# Designing a minibinder against Peptidase M15

The starting design is a helical minibinder of 94 residues that rests mainly with its third helix against the target, Peptidase M15 from Pseudomonadota.

Target sequence: MKQPGSMPGLEELGRVRLSENFFMRDFLYSEISNFFGIPNIPHYPEVAVQAGTQLCEQLLEPLRSAFGHVAIRSAYRSAEVNAYGNKHGHNCASNEANFADHIWDYRDANGCLGATACVVLPWFSDRYQDEGDWQRLAWWIHDHLPYNSLCFFPKLWAVNVNWREHPERRIDSYAAPKGVLTKPGMANHGGLHSEFYEGLPAAPKGISGECQ

Starting design: SLEEIFEDYGLDEFMTPEEFEEAVELVEAGDFESVSKDEFELLKRFRKLVTKVMFKAADSGGVDGPLGALAEFFLEPEFASRFQELLKFLDKNE

A model of the two together, with the target as the first chain:
Amino acid sequence: MKQPGSMPGLEELGRVRLSENFFMRDFLYSEISNFFGIPNIPHYPEVAVQAGTQLCEQLLEPLRSAFGHVAIRSAYRSAEVNAYGNKHGHNCASNEANFADHIWDYRDANGCLGATACVVLPWFSDRYQDEGDWQRLAWWIHDHLPYNSLCFFPKLWAVNVNWREHPERRIDSYAAPKGVLTKPGMANHGGLHSEFYEGLPAAPKGISGECQ
Amino acid sequence: SLEEIFEDYGLDEFMTPEEFEEAVELVEAGDFESVSKDEFELLKRFRKLVTKVMFKAADSGGVDGPLGALAEFFLEPEFASRFQELLKFLDKNE
Repeated sequence: MKQPGSMPGLEELGRVRLSENFFMRDFLYSEISNFFGIPNIPHYPEVAVQAGTQLCEQLLEPLRSAFGHVAIRSAYRSAEVNAYGNKHGHNCASNEANFADHIWDYRDANGCLGATACVVLPWFSDRYQDEGDWQRLAWWIHDHLPYNSLCFFPKLWAVNVNWREHPERRIDSYAAPKGVLTKPGMANHGGLHSEFYEGLPAAPKGISGECQ
Repeated sequence: SLEEIFEDYGLDEFMTPEEFEEAVELVEAGDFESVSKDEFELLKRFRKLVTKVMFKAADSGGVDGPLGALAEFFLEPEFASRFQELLKFLDKNE
């Protein structure tokens, strides 16, 4: 199906429920879209809804259940909005680099569905403010949820959370200590890391078929 | 500082911090029909800088990321409105 041709169609898309606590509109707001005056409209809204549903059901709902409020900082970006950045911003990422990432309505080069949202968990950021504390949340997610990739940022431990059909399970950080926390093949990738997240809430049991 | 942000994020490839402040003043003034040729070229580079900042901020935590303060400045309603007028002017005249 082709994209909605207008803002009324985008409002109707925003009313689509993705999961128990999340609607598509929670992810369609774009400060970039507003700032540059480029509508943030999916070409393939049913693909965006499919990817967003999985992101919400598999990752965001369990996070909300365990940690309370999930503050969404950014999420869906249309191919048109992203192309503007690529055209006018030196070294801004291509559409292909953002498929199955911020551009939910296009599959990646391997044909995989996926979606990213950048979130803050205020419960966590209010309680853990020392250098490296983002790793507590990182290992909690690694051990309990079927994520594809995480990328942490320094303020409030904001994190890009990506769901993908064939998850890699890789964690990177721009927060100190910077770099790769874990990826397939590293000695620390397997097993449980519960010593790193003592004090965090218990994971919701049996919701997503997580590694136990 | 502005100088640290320019170095850390490669914004000095577009202009110096002094030129950045000059571009901001031109945008806030809003009289684009009166700019010189040199000012016009500066404003084209300014569009590239602002575009990079806004997209990088969006990819890296927004106000919670390292470019948050600069992105918040550009998002102030009066500046954003003037900047949209700049974009229309550049599209028409380049």

Helix 3 runs from the target's Phe35 and Phe36 past Ile32 to Arg77. Helices 4 and 5 also cover the target's Phe35, while binder loops reach its His90 and Arg73. Every structure and binding effect described here comes from computation, not experiment. Each variant is built on the running best, and all substitutions are in the binder.

## Helix 3 and its flanks

What does G61K do? Loop residue Gly61 only grazes the target's Cys118 and Phe153.

Result: The substitution is predicted to be harmless, but is not kept. Lysine packs on both residues, while binder Asp59 loses its backbone hydrogen bond to target Asn160, so gain and loss may cancel.

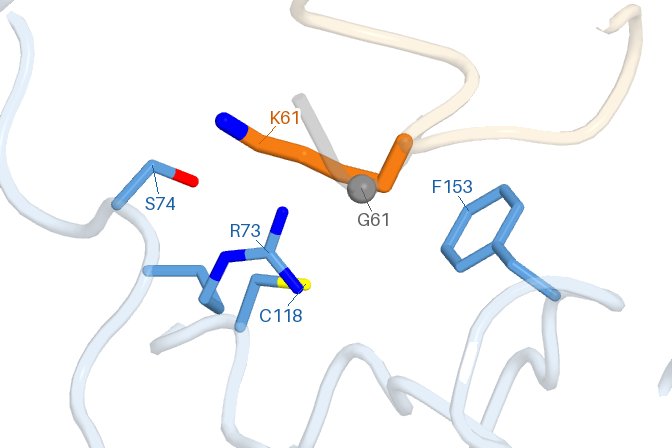
G61K near target Cys118 and Phe153, with the old side chain gray, the new one orange and target residues blue. In every panel, a dashed line is a polar contact in that particular model; some don't hold up in repeat predictions, and the text doesn't count them.

How does A80N/Q84E fare? In helix 5, Ala80 packs on target Phe35, and Gln84 hydrogen-bonds to the backbone of target Asn34 and Phe35.

Result: Computed binding goes down. Asn80 keeps the packing, but Glu84 loses the hydrogen bonds, plausibly because a carboxylate cannot donate to backbone carbonyls. Neither substitution is tested alone.

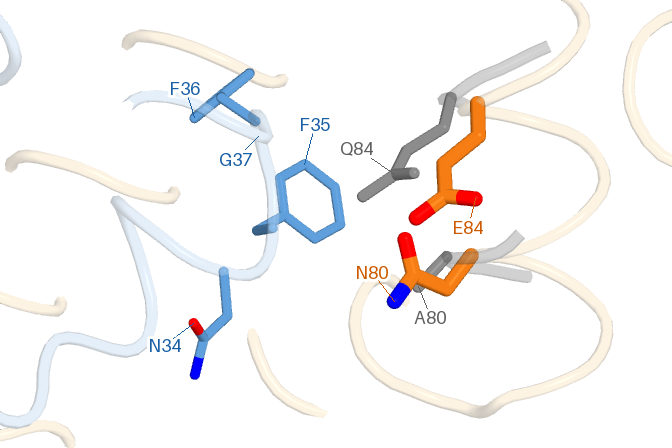
A80N/Q84E beside target Asn34, Phe35 and Phe36.

What follows from F55M/V63G? Phe55 in helix 3 packs on the target's Ile32, Phe36, Arg77, Val81, Tyr84 and Gly85, and loop residue Val63 brushes its Lys155.

Result: The modelled interaction gets stronger, and this variant becomes the running best. Met55 keeps target Ile32, Arg77 and Gly85 and reaches Asn82 and Cys92. Gly63 forms a backbone-to-backbone hydrogen bond with target Lys155. A pliable methionine may fit the pocket better, and glycine may let the loop approach, but the credit cannot be divided.

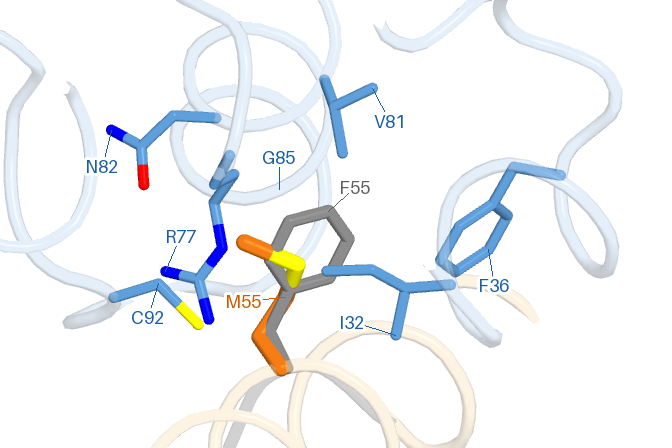
F55M among target Ile32, Arg77, Asn82, Gly85 and Cys92.

## The loops and the Phe35 patch

What is the effect of F14H/Q84H? Loop residue Phe14 packs on target His90, and Gln84 bonds to the backbone of target Asn34 and Phe35.

Result: The predicted effect is negative. His14 hardly reaches target His90, and binder Glu13 loses its hydrogen bond there. His84 packs on and bonds to target Phe35 but misses Asn34. Either site could be responsible.

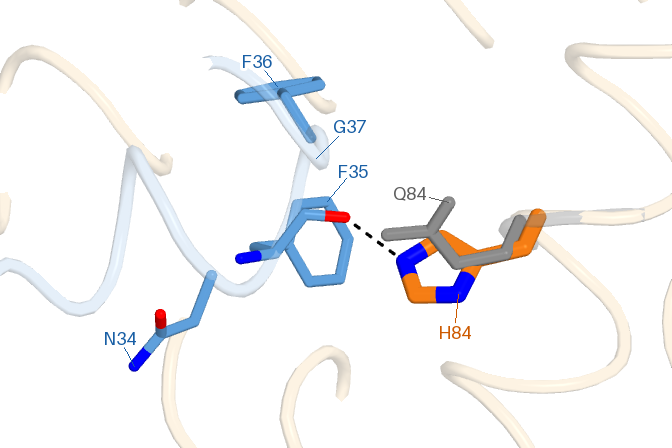
Q84H next to target Asn34 and Phe35.

And D64N/L75I? Loop residue Asp64 now skims the target's Phe153 and Pro154, while Leu75 in helix 4 packs on its Glu31 and Phe35.

Result: The modelled interaction gets weaker. Asn64 bonds to target Lys155 and packs on Ala158, but the binder loses the backbone bonds from Gly61 to target Arg73 and from Gly63 to Lys155. Branched Ile75 also retains little of leucine's packing.

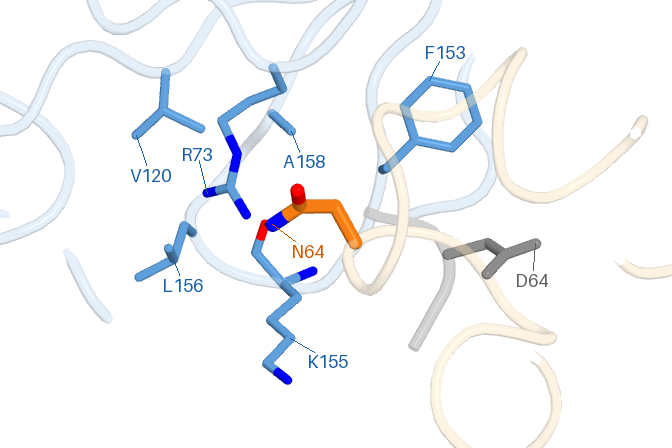
D64N near target Arg73, Lys155 and Ala158, with the old binder overlaid on the new pose.

What happens with L75Y/F83Y? Both Leu75 and Phe83 of helix 5 lie on target Phe35, and Leu75 also meets Glu31.

Result: The pair is predicted to be tolerated, and the running best stays. The tyrosines preserve these contacts, and Tyr75 bonds to the backbone of target Ile32, though binder Met54 leaves Phe36. This patch seems to have room for tyrosine rings.

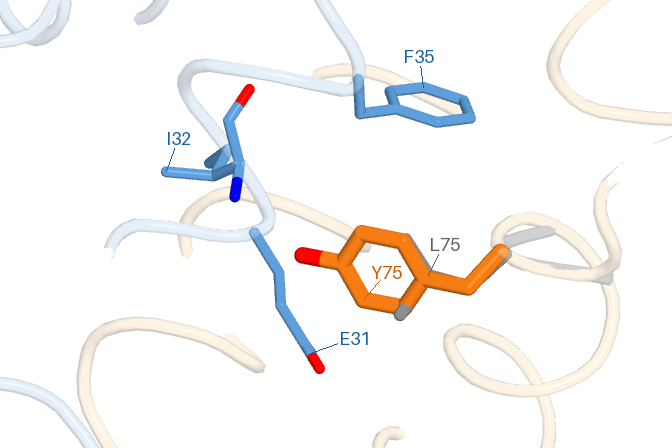
L75Y with target Glu31, Ile32 and Phe35.

How does E13P/L75K compare? Loop residue Glu13 hydrogen-bonds to target His90, and Leu75 covers target Glu31 and Phe35.

Result: This combination is predicted to be harmful. Pro13 makes no lasting contact, and Lys75 trades its packing for a salt bridge with target Glu31. The Gly63 bond disappears too. The new charge pair apparently cannot repay these losses.

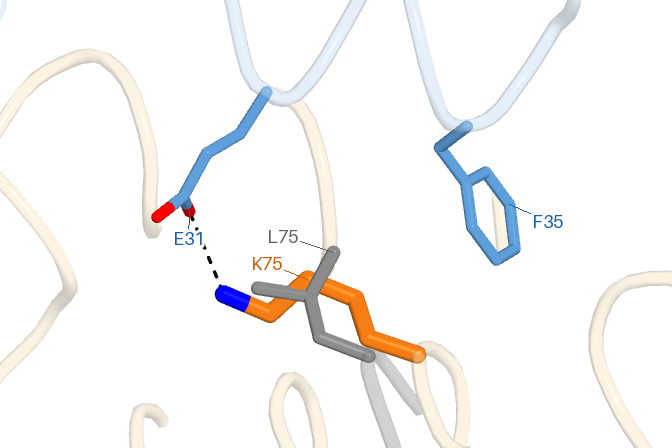
L75K beside target Glu31 and Phe35.

What about D64Y alone, at the aspartate that skims target Phe153 and Pro154?

Result: Computed binding drops. Tyr64 bonds to the target's Arg73 and Lys155 and packs on Val120, Leu156 and Ala158, yet Gly61 and Gly63 again lose their backbone bonds. The loop's original fit probably matters more than extra contacts.

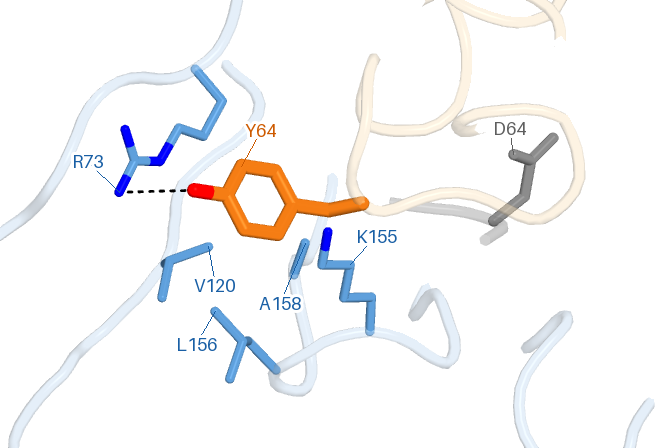
D64Y among target Arg73, Val120, Lys155 and Ala158, with the old binder overlaid on the new pose.

## Charged positions in and after helix 3

What does K48L change? Lys48 in helix 3 lies just within reach of target His88 and Gly89.

Result: The modelled interaction gets much weaker. Leu48 packs on target His88. Farther away, Gly61 and Gly63 lose their bonds as binder Asp64 engages target Arg73 and Lys155. The local contacts do not explain so large an effect.

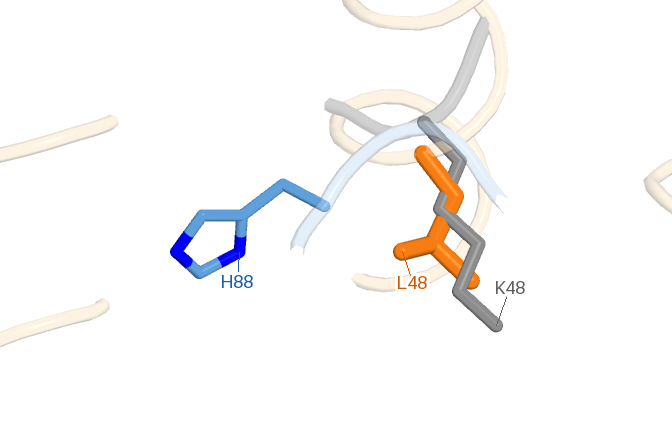
K48L next to target His88.

What of K48E/D64S, which replaces the lysine near target His88 and the aspartate near target Phe153?

Result: The predicted effect is negative. Glu48 packs on target His88 and Ser64 on Lys155, but the Gly63 bond is lost. As with the earlier substitutions at these positions, a disturbed loop may be the cost.

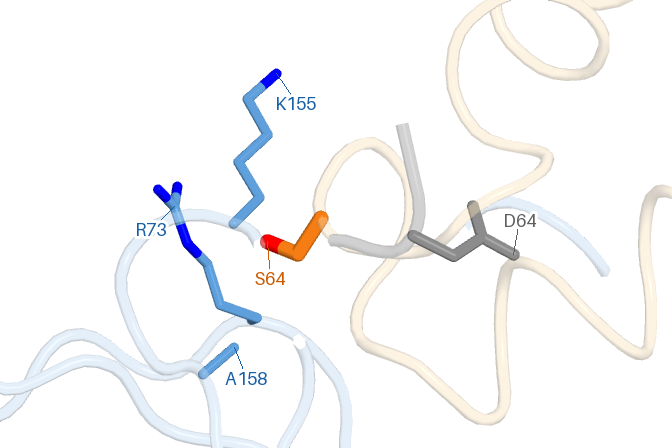
D64S near target Arg73, Lys155 and Ala158, with the old binder overlaid on the new pose.

How does D59Q perform? Asp59 in helix 3 forms a salt bridge with target Arg77, and its backbone bonds to target Asn160.

Result: Computed binding goes down sharply. Gln59 keeps the backbone bond and finds target Asn98, but a neutral amide cannot form the salt bridge. Binder Met55 also leaves Arg77. The negative charge here appears important.

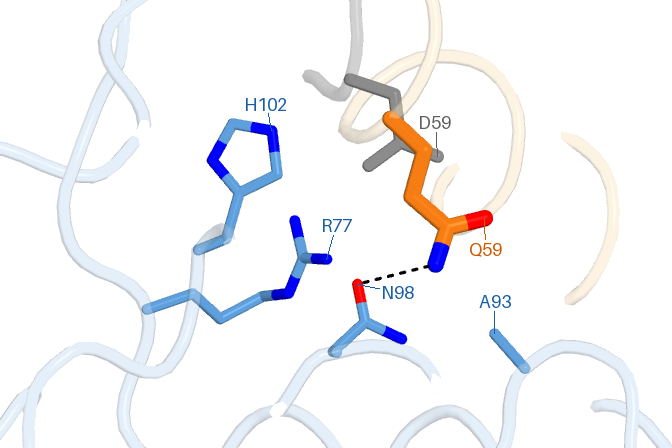
D59Q with target Arg77, Asn98 and His102.

## Around the target's Phe35 and Phe36

What comes of M54L/L87N? Met54 in helix 3 spans the target's Ile32, Phe35 and Phe36, and Leu87 in helix 5 packs on its Phe36.

Result: The pair is predicted to be damaging. Leu54 misses target Ile32, and Asn87 swaps its packing for a hydrogen bond to target Tyr84. Thinner hydrophobic cover is a likely cause.

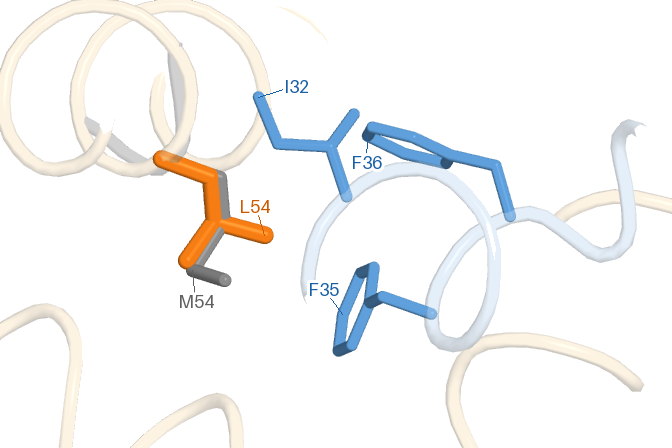
M54L against target Ile32, Phe35 and Phe36.

And M54V/G61K? Met54 covers that same hydrophobic trio, and the Gly61 backbone bonds to target Arg73.

Result: The predicted effect is strongly negative. Val54 reaches only target Phe35. Lys61 packs on target Arg73, Ser74 and Cys118, while the backbone bonds of binder positions 58, 61 and 63 vanish. Short valine is a suspect, since G61K was tolerated earlier, but that was before the loop contained Gly63.

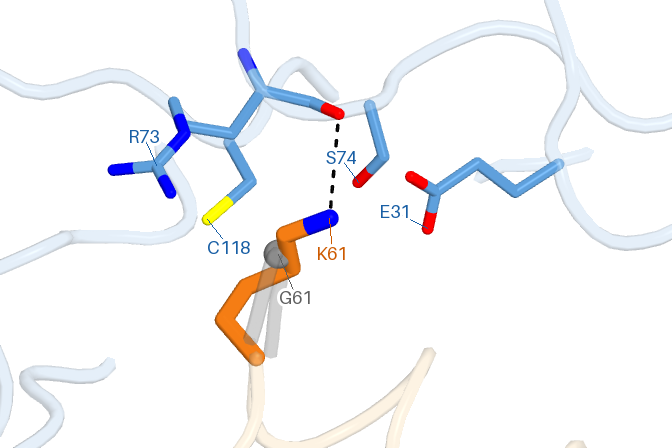
G61K beside target Arg73, Ser74 and Cys118.

What does L87F do where leucine packs on target Phe36?

Result: Computed binding is essentially unchanged, and the substitution is not kept. Phe87 touches both target Phe35 and Phe36, but binder Met54 and Ala80 each lose a contact there. The ring seems mainly to redistribute the packing.

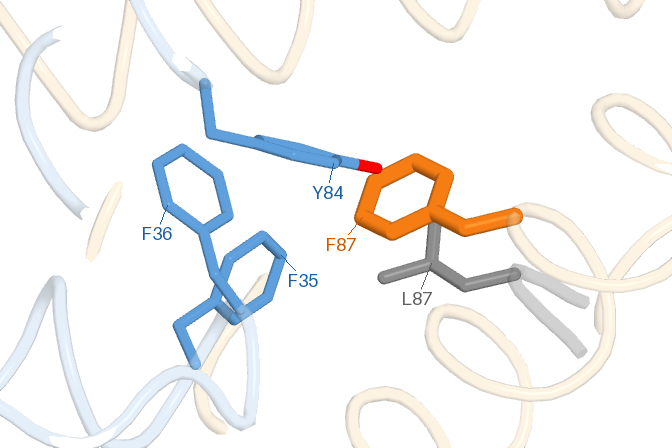
L87F with target Phe35, Phe36 and Tyr84.

How does D59S/F83L turn out? Asp59 pairs with target Arg77, and Phe83 rests on target Phe35.

Result: This variant is predicted to be very harmful. No reliable pose emerges, so its contacts cannot be read. Losing the charge at position 59 would fit the D59Q outcome, although F83L may contribute.

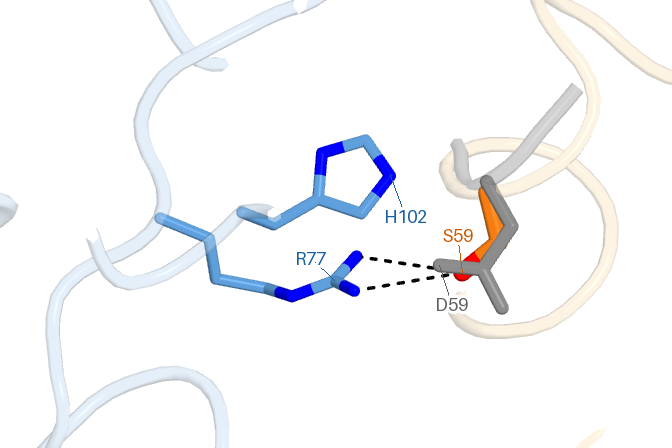
D59S near target Arg77 and His102.

## The binding face of helix 3

What is the effect of A58D? Ala58 packs on target Ile32, and its backbone bonds to target Ser74.

Result: The substitution is predicted to be advantageous and joins the running best. Asp58 keeps both contacts and adds a salt bridge to target Arg77. That arginine now pairs with two neighboring aspartates, which probably explains the gain.

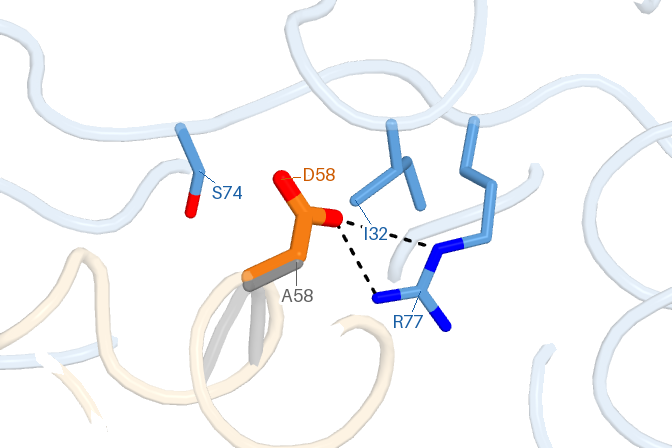
A58D with target Ile32, Ser74 and Arg77.

What happens with K56R/D58M? Lys56 hydrogen-bonds to the backbone of target Asn91, and Asp58 contacts target Ile32, Ser74 and Arg77.

Result: The modelled interaction becomes far weaker. Arg56 holds no stable contact, and Met58 keeps target Ile32 and Ser74 but lacks the salt bridge. Both polar losses may count.

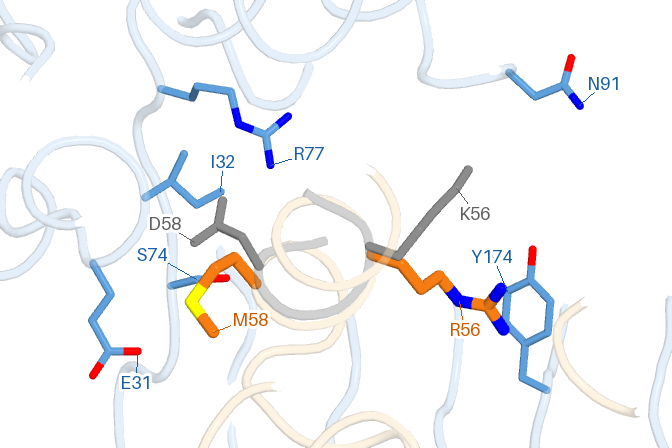
K56R/D58M near target Ile32, Ser74, Arg77 and Asn91.

How does T51L fare? Thr51 nestles against the target's Phe36, Gly85, His88 and Gly89.

Result: Computed binding goes down. Leu51 keeps target Phe36 and His88 and gains Tyr84, but leaves both glycines, and binder Met54 slips off Phe36. Leucine may be too bulky for this close approach.

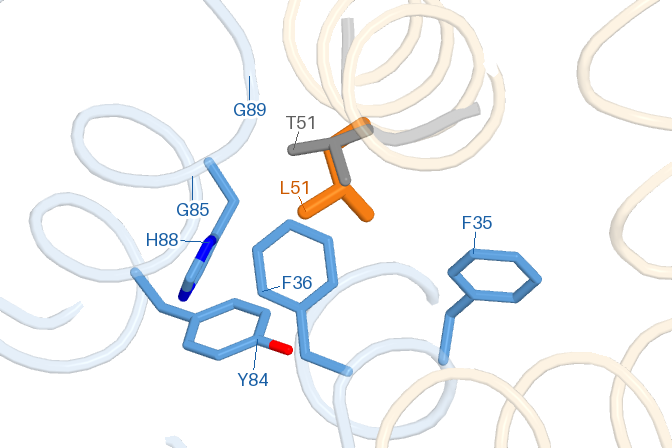
T51L among target Phe36, Tyr84, Gly85, His88 and Gly89.

## The complete interface

The best design overall carries F55M/V63G and A58D. It is predicted to bind far better than the starting design, with a confidently modelled interface.

Final design: SLEEIFEDYGLDEFMTPEEFEEAVELVEAGDFESVSKDEFELLKRFRKLVTKVMMKADDSGGGDGPLGALAEFFLEPEFASRFQELLKFLDKNE

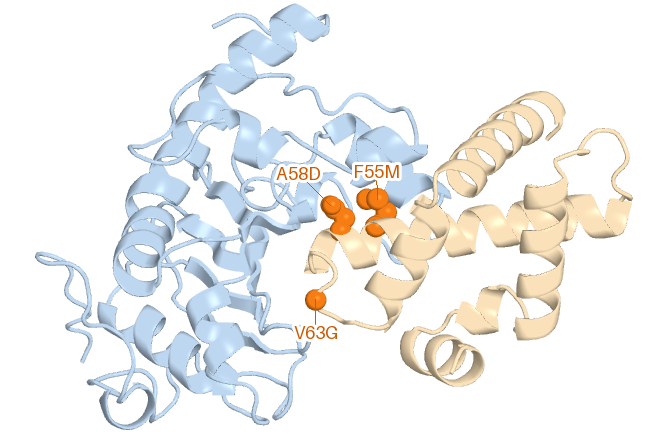
The final complex, with the target pale blue, the binder pale orange and side chains that differ from the start as orange spheres.

## What this target wants from a binder

The predictions favor aspartates at binder positions 58 and 59, both facing target Arg77. Beside them, they favor long, flexible hydrophobic side chains: Met54 across the target's Ile32, Phe35 and Phe36, and Met55 reaching toward its Cys92. Compact Thr51 suits the surface at target Gly85 and Gly89.

Around target Phe35 and Phe36, the models prefer hydrophobic or aromatic residues at positions 75, 83 and 87, with Gln84 bonding to the target backbone. They also favor Gly61 and Gly63, whose backbones meet target Arg73 and Lys155. Glu13 and Phe14 at target His90, and Lys56 at target Asn91, look worth keeping, though each was changed only alongside another residue.

The predictions argue against neutralizing the aspartate pair, shortening Met54, enlarging Thr51, or replacing Lys48 or Asp64. Extra contacts are not expected to help when they displace the loop's backbone hydrogen bonds.